Mutating a nanobody against a clostridial stress responsive protein

The target is a stress responsive protein from Clostridia: MIRHIVMWSFPEQAEGADKKANMSKIREALLALRPIIPEILEMEIGEDIGIGRDTWDMVLITCFADAQALNVYQNHPAHKAVSAFVAKVRQNRACVDFTIPPRLGPSIR

The starting nanobody, numbered sequentially along its chain, is: DVQLVESGGGLVQPGGSLRLSCAASESIAGVSMLAWYRQGPGEQRELVAVILGRSVLLYADSVKGRFTISRDNAKNMVYLLMSNLRPEDTAVYYCNRNGKPPWGQGTQVTVSS

Predicted structure:
């Protein structure tokens, strides 16, 4: 299985909205992908709690069966639309893709 | 199964406007993705505009600022208001839910002088 983790930082203003509004739009858009893209086995979205040093603003944590499933997700039209919006409103992006052992039973979060 | 029927296409000059309509046979309230796609001759079907979740509106870069997607849940309608049309917008336009079959017949939009 593959864990796909993306982190972003955002400017205080972008695309006619403040950081909070843009992050809320991104959360809603990402969550709406779950019922559309069955390759997404797990999805968790976190916002920084604001007490650390050098922290960014938002994290997406996902899981896919293999590299092909990740590729299908990344090339899905709905995902491309979300990614294009995120690219307009974000300051920075970092991504890590790594292998995890296959899961057994209903330990989905 | 929800049937989706597209209408409102036609021949229009460059710079013109059209409103496409999509009638659904059942409620569209709570549908996670309502979208307009288009397919030009010999091309793949591409996403043009989408409503994700309750209120997120996203557009392909090629149509942003010119096209507006909307929904009327009471009438079970999805709309695409197209303005400042260009020859490159010539395609069959499809309304769809959740990016999955079934697909309708589509409605032809032709932008030509």
């Amino acid at each position: 299985m593959i864990r796909h983790i993306v982190m972003w930082s955002f400017p205080e203003q972008a695309e006619g909205a403040d950081k909070k509004a843009n992050m809320s739009k991104i959360r809603e858009a990402l969550l709406a992908l779950r019922p559309i893209i069955p390759e997404i086995l797990e999805m968790e979205i976190g916002e920084d709690i604001g007490i650390g040093r050098d922290t960014w603003d938002m994290v997406l944590i996902t899981c896919f069966a293999d590299a092909q499933a990740l590729n299908v997700y990344q090339n899905h039209p709905a995902h491309k639309a979300v990614s294009a919006f995120v690219a307009k409103v974000r300051q920075n992006r970092a991504c890590v893709d790594f292998t995890i052992p296959p899961r057994l039973g209903p330990s989905i979060r | 199964d929800v049937q989706l029927v597209e209408s409102g296409g036609g021949l229009v000059q460059p710079g013109g406007s059209l409103r496409l309509s999509c009638a659904a046979s059942e409620s569209i309230a709570g549908v996670s993705m309502l979208a307009w796609y288009r397919q030009g001759p010999g091309e793949q079907r591409e996403l043009v505009a989408v409503i994700l979740g309750r209120s997120v509106l996203l557009y392909a870069d090629s149509v942003k600022g010119r096209f507006t997607i909307s929904r009327d849940n009471a009438k079970n309608m999805v709309y695409l208001l197209m303005s400042n049309l260009r020859p490159e917008d010539t395609a069959v336009y499809y309304c769809n839910r959740n990016g999955k079959p079934p697909w309708g017949q589509g409605t032809q939009v032709t932008v030509s002088s």

All structures and effects on binding described here are a prediction model's presumably sensible estimates, and none has been measured.

1. S32E puts a glutamate in the binder's CDR1, where serine only grazes target A32 and P35. The mutant scores level with the starting design, which remains the running best. The longer side chain lies against target P35 and I36, but contacts elsewhere are both gained and lost, so the effects may cancel.

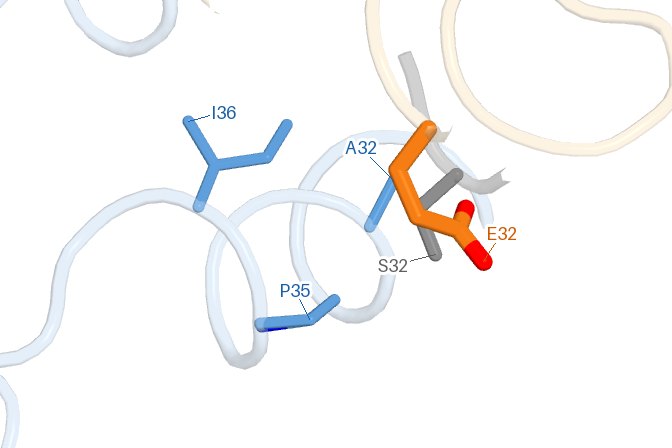
S32E is shown with target A32, P35 and I36, with the old side chain gray, the new one orange and target residues blue. Each close-up shows one of several predicted models, with close polar atoms joined by dashes; some don't hold up in repeat predictions, and the text doesn't count them.

2. R54K and V56A in CDR2 accompany N98D in CDR3. Binder R54 makes a backbone hydrogen bond to target E28, V56 rests on target K25, E28 and A29, and N98 brushes target I36. The modelled interaction gets stronger, and all three mutations enter the running best. K54 keeps the bond, A56 gives up target K25, and D98 settles against target I36. Alanine may fit the helix more comfortably, though no single mutation can be credited.

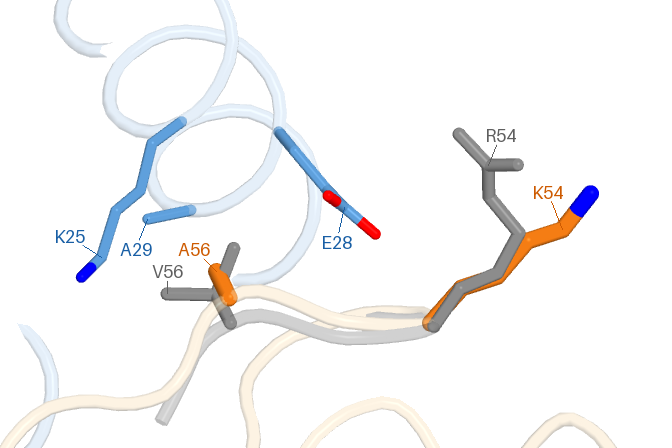
V56A and R54K are shown with target K25, E28 and A29.

3. V31S makes a CDR1 side chain smaller and polar, at a position with no lasting target contact. It is predicted to improve binding and is carried forward. Serine makes no lasting contact either, so the contacts do not explain the gain.

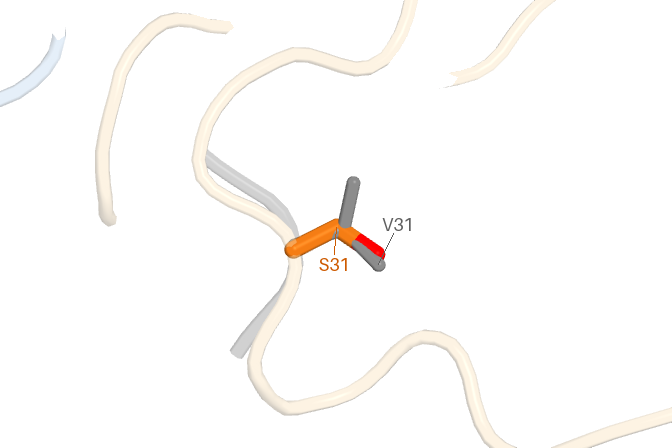
V31S is shown with no target residue near enough to draw.

4. S32D, G53L and A56V alter CDR1 and CDR2. In the running best, S32 touches target P35, G53 skims target E28 and A32, and A56 meets target E28 and A29. This mutant scores far below the running best. The new side chains all reach the target, but binder K54 and S55 lose their hydrogen bonds to target E28. Added bulk may push CDR2 out of bonding position.

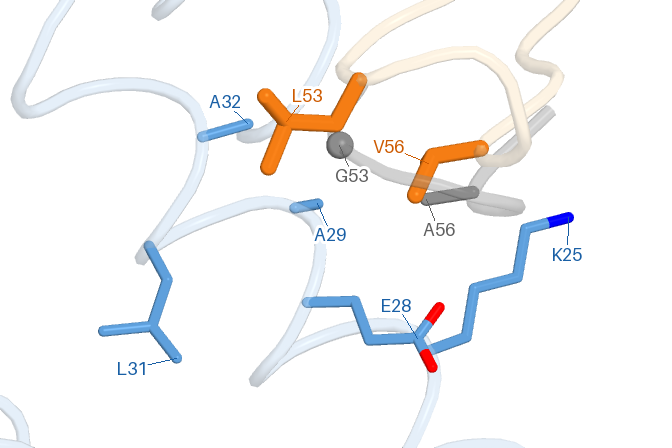
A56V and G53L appear beside target K25, E28, A29, L31 and A32.

5. S32M places a long, nonpolar side chain where the CDR1 serine meets target P35. The modelled interaction gets weaker. Methionine covers target A32, P35 and I36, while binder D98 loses its contact with I36. The added packing may simply come at a neighbor's expense.

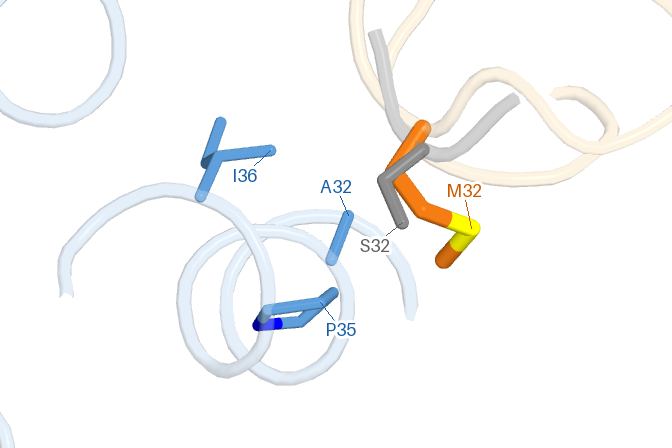
S32M is shown with target A32, P35 and I36.

6. L57W enlarges a CDR2 residue that makes a backbone hydrogen bond to target K25. It is predicted to impair binding severely. Tryptophan keeps the bond and presses on target K25, A29, V82 and F85, but the nanobody shifts. Binder M33 leaves target I36, L52 leaves target A32, and S55 loses its backbone bond to target E28. Making room for the ring apparently costs more than it returns.

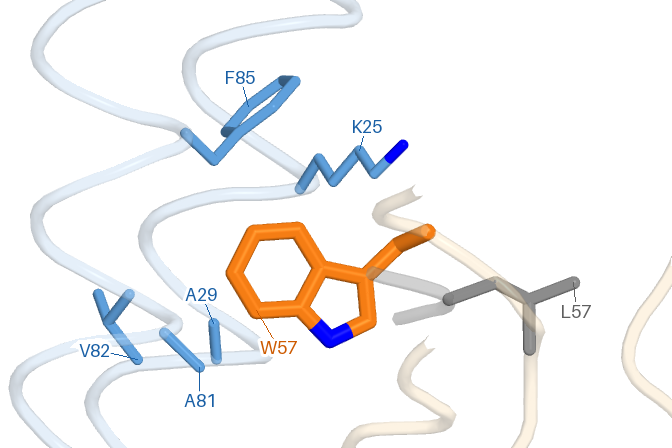
L57W appears among target K25, A29, A81, V82 and F85.

7. M33E in CDR1 is combined with G53W and L57D in CDR2. Binder M33 sits against target I36 and A78, G53 skims target E28 and A32, and L57 has its backbone bond to target K25. The combination scores far below the running best. No reliable binding arrangement emerges. Placing a charge on methionine's nonpolar patch is one plausible cause, but the three effects cannot be separated.

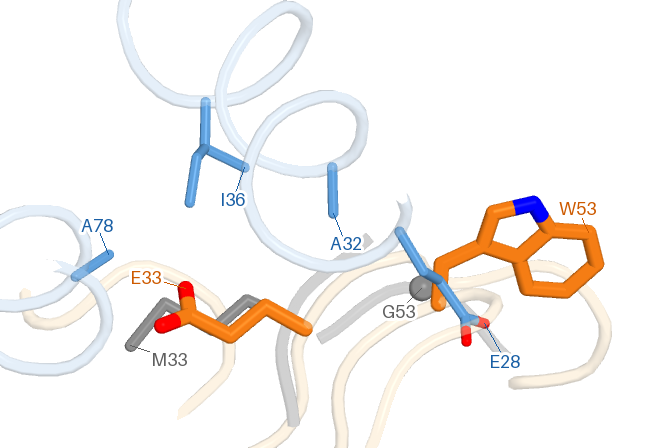
M33E and G53W are laid onto the earlier design's pose, with target E28, A32, I36 and A78.

8. G53E gives an acidic side chain to the CDR2 glycine near target E28 and A32. The mutation is predicted to impair binding. Glutamate hardly reaches target E28, and the binder moves, losing the same three contacts as with L57W. Repulsion between the acids could contribute, as could the loss of glycine's backbone freedom.

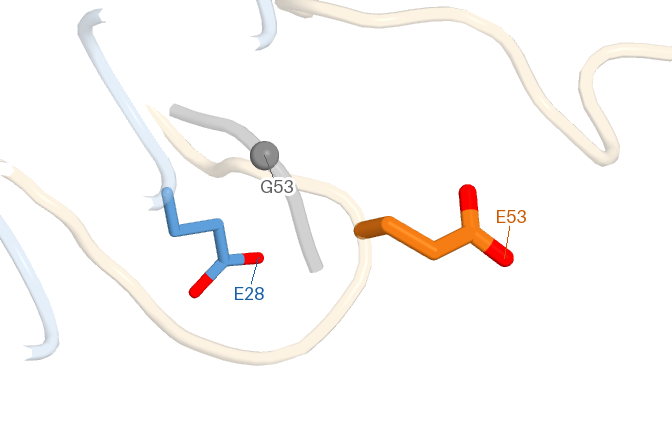
G53E is shown with target E28, with the old binder laid onto the new pose.

9. S55T adds a methyl group to the CDR2 serine that holds target E28 through both backbone and side-chain hydrogen bonds. The mutant scores below the running best. Both bonds survive, leaving the decline unexplained by the contacts.

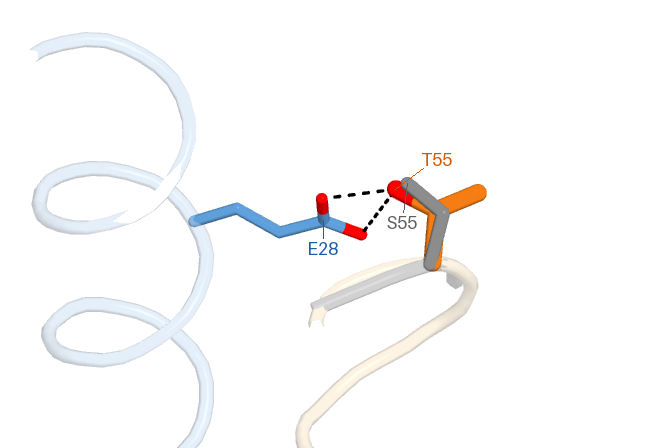
S55T is shown beside target E28.

10. A56T introduces a branched, polar side chain where the CDR2 alanine rests on target E28 and A29. The modelled interaction gets much weaker. Threonine touches target K25 and forms hydrogen bonds with target E28, but loses target A29. A close fit seems to matter more here than extra bonds, consistent with alanine also faring better than valine in the combined mutants.

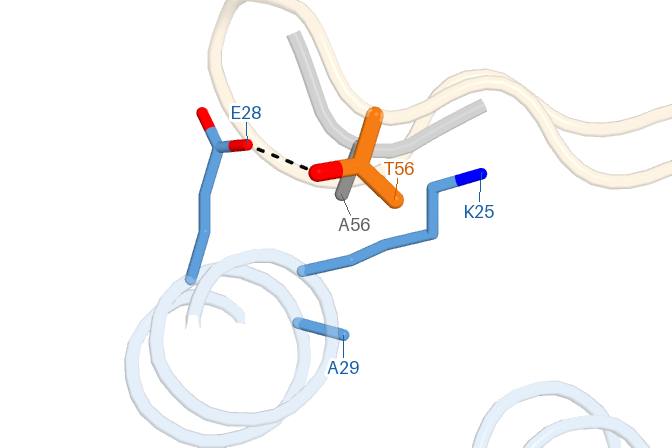
A56T appears with target K25, E28 and A29.

11. L58N substitutes an amide for the CDR2 leucine lying on target A81, V82 and F85. Binding is predicted to be greatly impaired. Asparagine abandons that patch for a hydrogen bond to target K88, and the binder shifts, giving up contacts at positions 33, 55 and 56. A polar bond probably cannot repay the loss of buried hydrophobic surface.

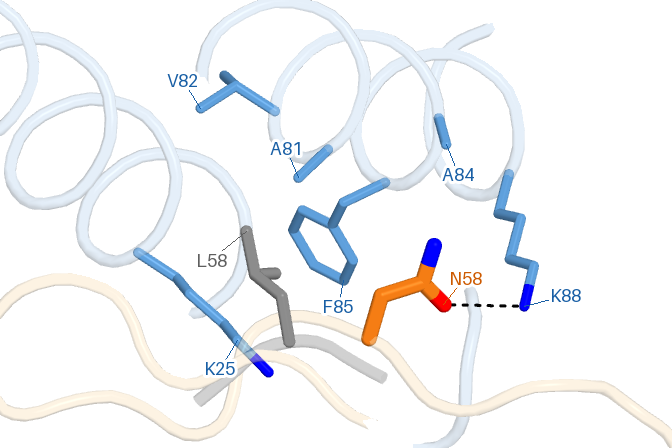
L58N is shown with target K25, A81, V82, A84, F85 and K88.

12. S32V replaces the CDR1 serine beside target P35 with valine. This mutant scores far below the running best, and its position on the target becomes uncertain. Size alone is an unlikely reason, since glutamate is tolerated in the starting design and methionine costs less. Valine's branching next to the backbone may disturb the loop.

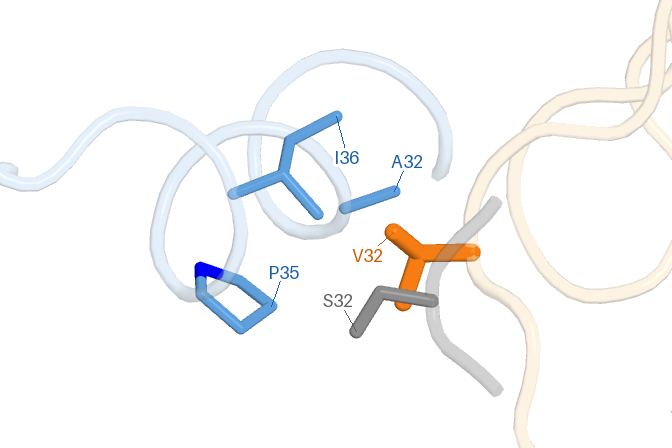
S32V appears with target A32, P35 and I36.

13. L52P, S55L and L57F all fall in CDR2. Binder L52 nestles against target A29, A32 and L33, while S55 and L57 hydrogen-bond to target E28 and K25, respectively. The modelled interaction gets far weaker, with no dependable placement of the binder. Proline restricts the backbone and S55L removes a bonding hydroxyl, but any of the three mutations could be responsible.

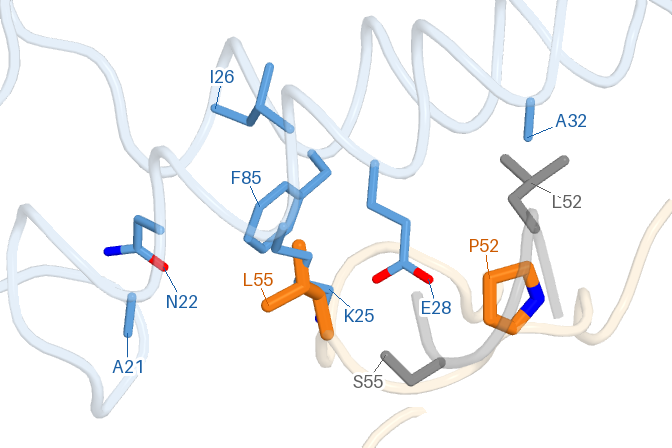
L52P and S55L are laid onto the earlier design's pose, with target A21, N22, K25, I26, E28, A32 and F85.

14. M33L changes the CDR1 residue on target I36 and A78, while G53R and S55R replace the CDR2 glycine near target E28 and the serine bonded to it. Together they are predicted to impair binding sharply. The complex is too uncertain to assign contacts. Although arginine complements glutamate in charge, two such long side chains may not fit this turn.

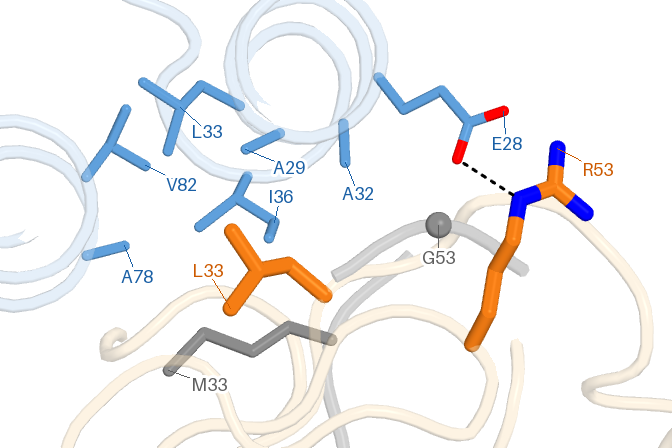
M33L and G53R are shown with target E28, A29, A32, L33, I36, A78 and V82.

15. G99D adds a carboxylate in CDR3, where glycine has no persistent contact with the target. The mutant scores far above the running best and takes its place. Aspartate lies against target H76 and forms a hydrogen bond with it. A carboxylate is a good acceptor for a histidine NH, and the gain likely comes from adding this anchor without sacrificing other contacts.

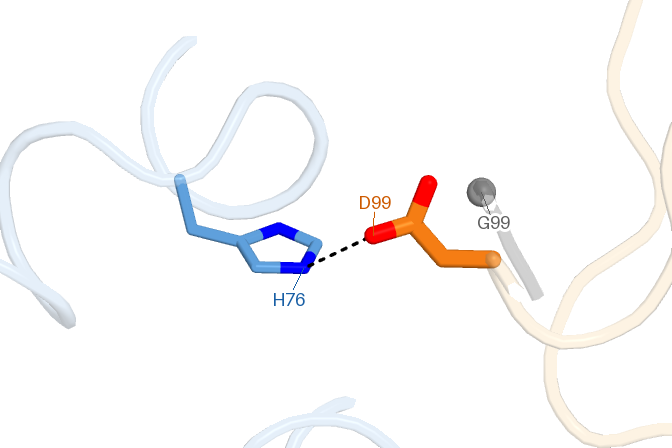
G99D is shown beside target H76.

16. L57P puts proline at the CDR2 position with the backbone bond to target K25. The modelled interaction gets much weaker. That bond persists and binder S55 gains contacts, but L47 leaves target P77, L52 leaves target A32, and K54 loses its bond to target E28. Proline's rigid ring probably reshapes the segment.

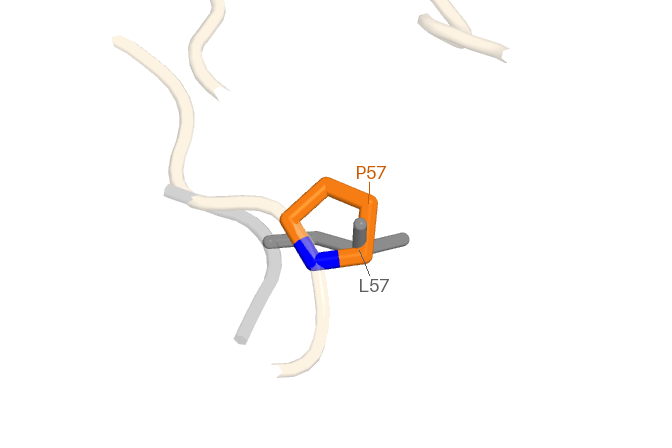
L57P is shown with no target residue near enough to draw.

17. S32N, L52T and D98T span all three CDRs. Binder S32 touches target P35, L52 covers target A29, A32 and L33, and D98 meets target I36. The result scores far below the running best. In a shifted pose, N32 scarcely reaches target P35, T52 bonds to target E28 but loses A32 and L33, and T98 moves to target A78. Lost nonpolar packing is a likely, though unisolated, cause.

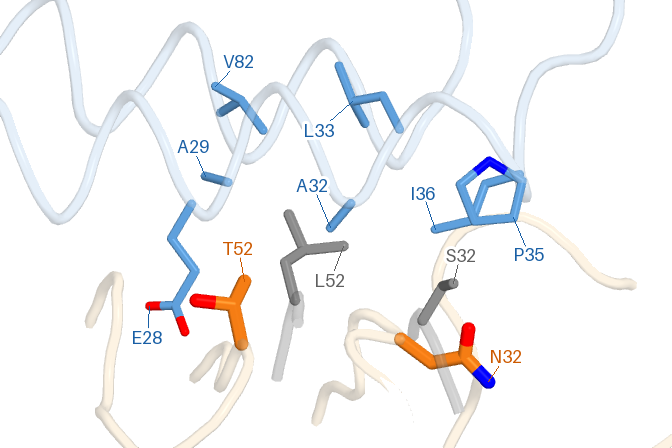
L52T and S32N appear with target E28, A29, A32, L33, P35, I36 and V82.

The best design overall is mutant 15, which carries V31S, R54K, V56A, N98D and G99D. It scores far above the starting nanobody, and its interface is predicted with confidence.

Its sequence is: DVQLVESGGGLVQPGGSLRLSCAASESIAGSSMLAWYRQGPGEQRELVAVILGKSALLYADSVKGRFTISRDNAKNMVYLLMSNLRPEDTAVYYCNRDDKPPWGQGTQVTVSS

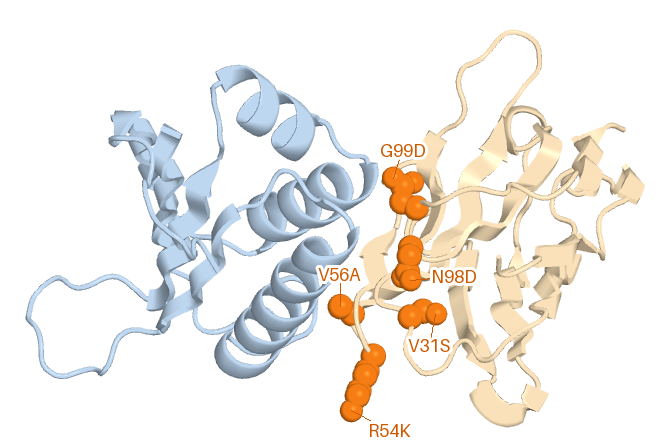
The final complex has the target in pale blue, the binder in pale orange and side chains that differ from the start as orange spheres.

The predictions favor a binder that lays hydrophobic side chains on the target's helices: M33 on target I36 and A78, L52 on target A29, A32 and L33, and L58 on target A81, V82 and F85. Of these, only L58 is tested alone. They also favor a compact CDR2, with G53, S55 and A56, that preserves hydrogen bonds from binder 54 and 55 to target E28 and from L57 to target K25. Serine suits binder positions 31 and 32, and aspartate at 99, facing target H76, gives the largest predicted gain.

The framework adds contacts that no mutation tests: Y37 and L47 touch target P77, while D61 and K64 form salt bridges with target K88 and E15, respectively.

The predictions disfavor valine or methionine at binder position 32, glutamate at 53, threonine at 55 or 56, tryptophan or proline at 57, and asparagine at 58. A new contact appears most useful when it leaves the existing fit intact.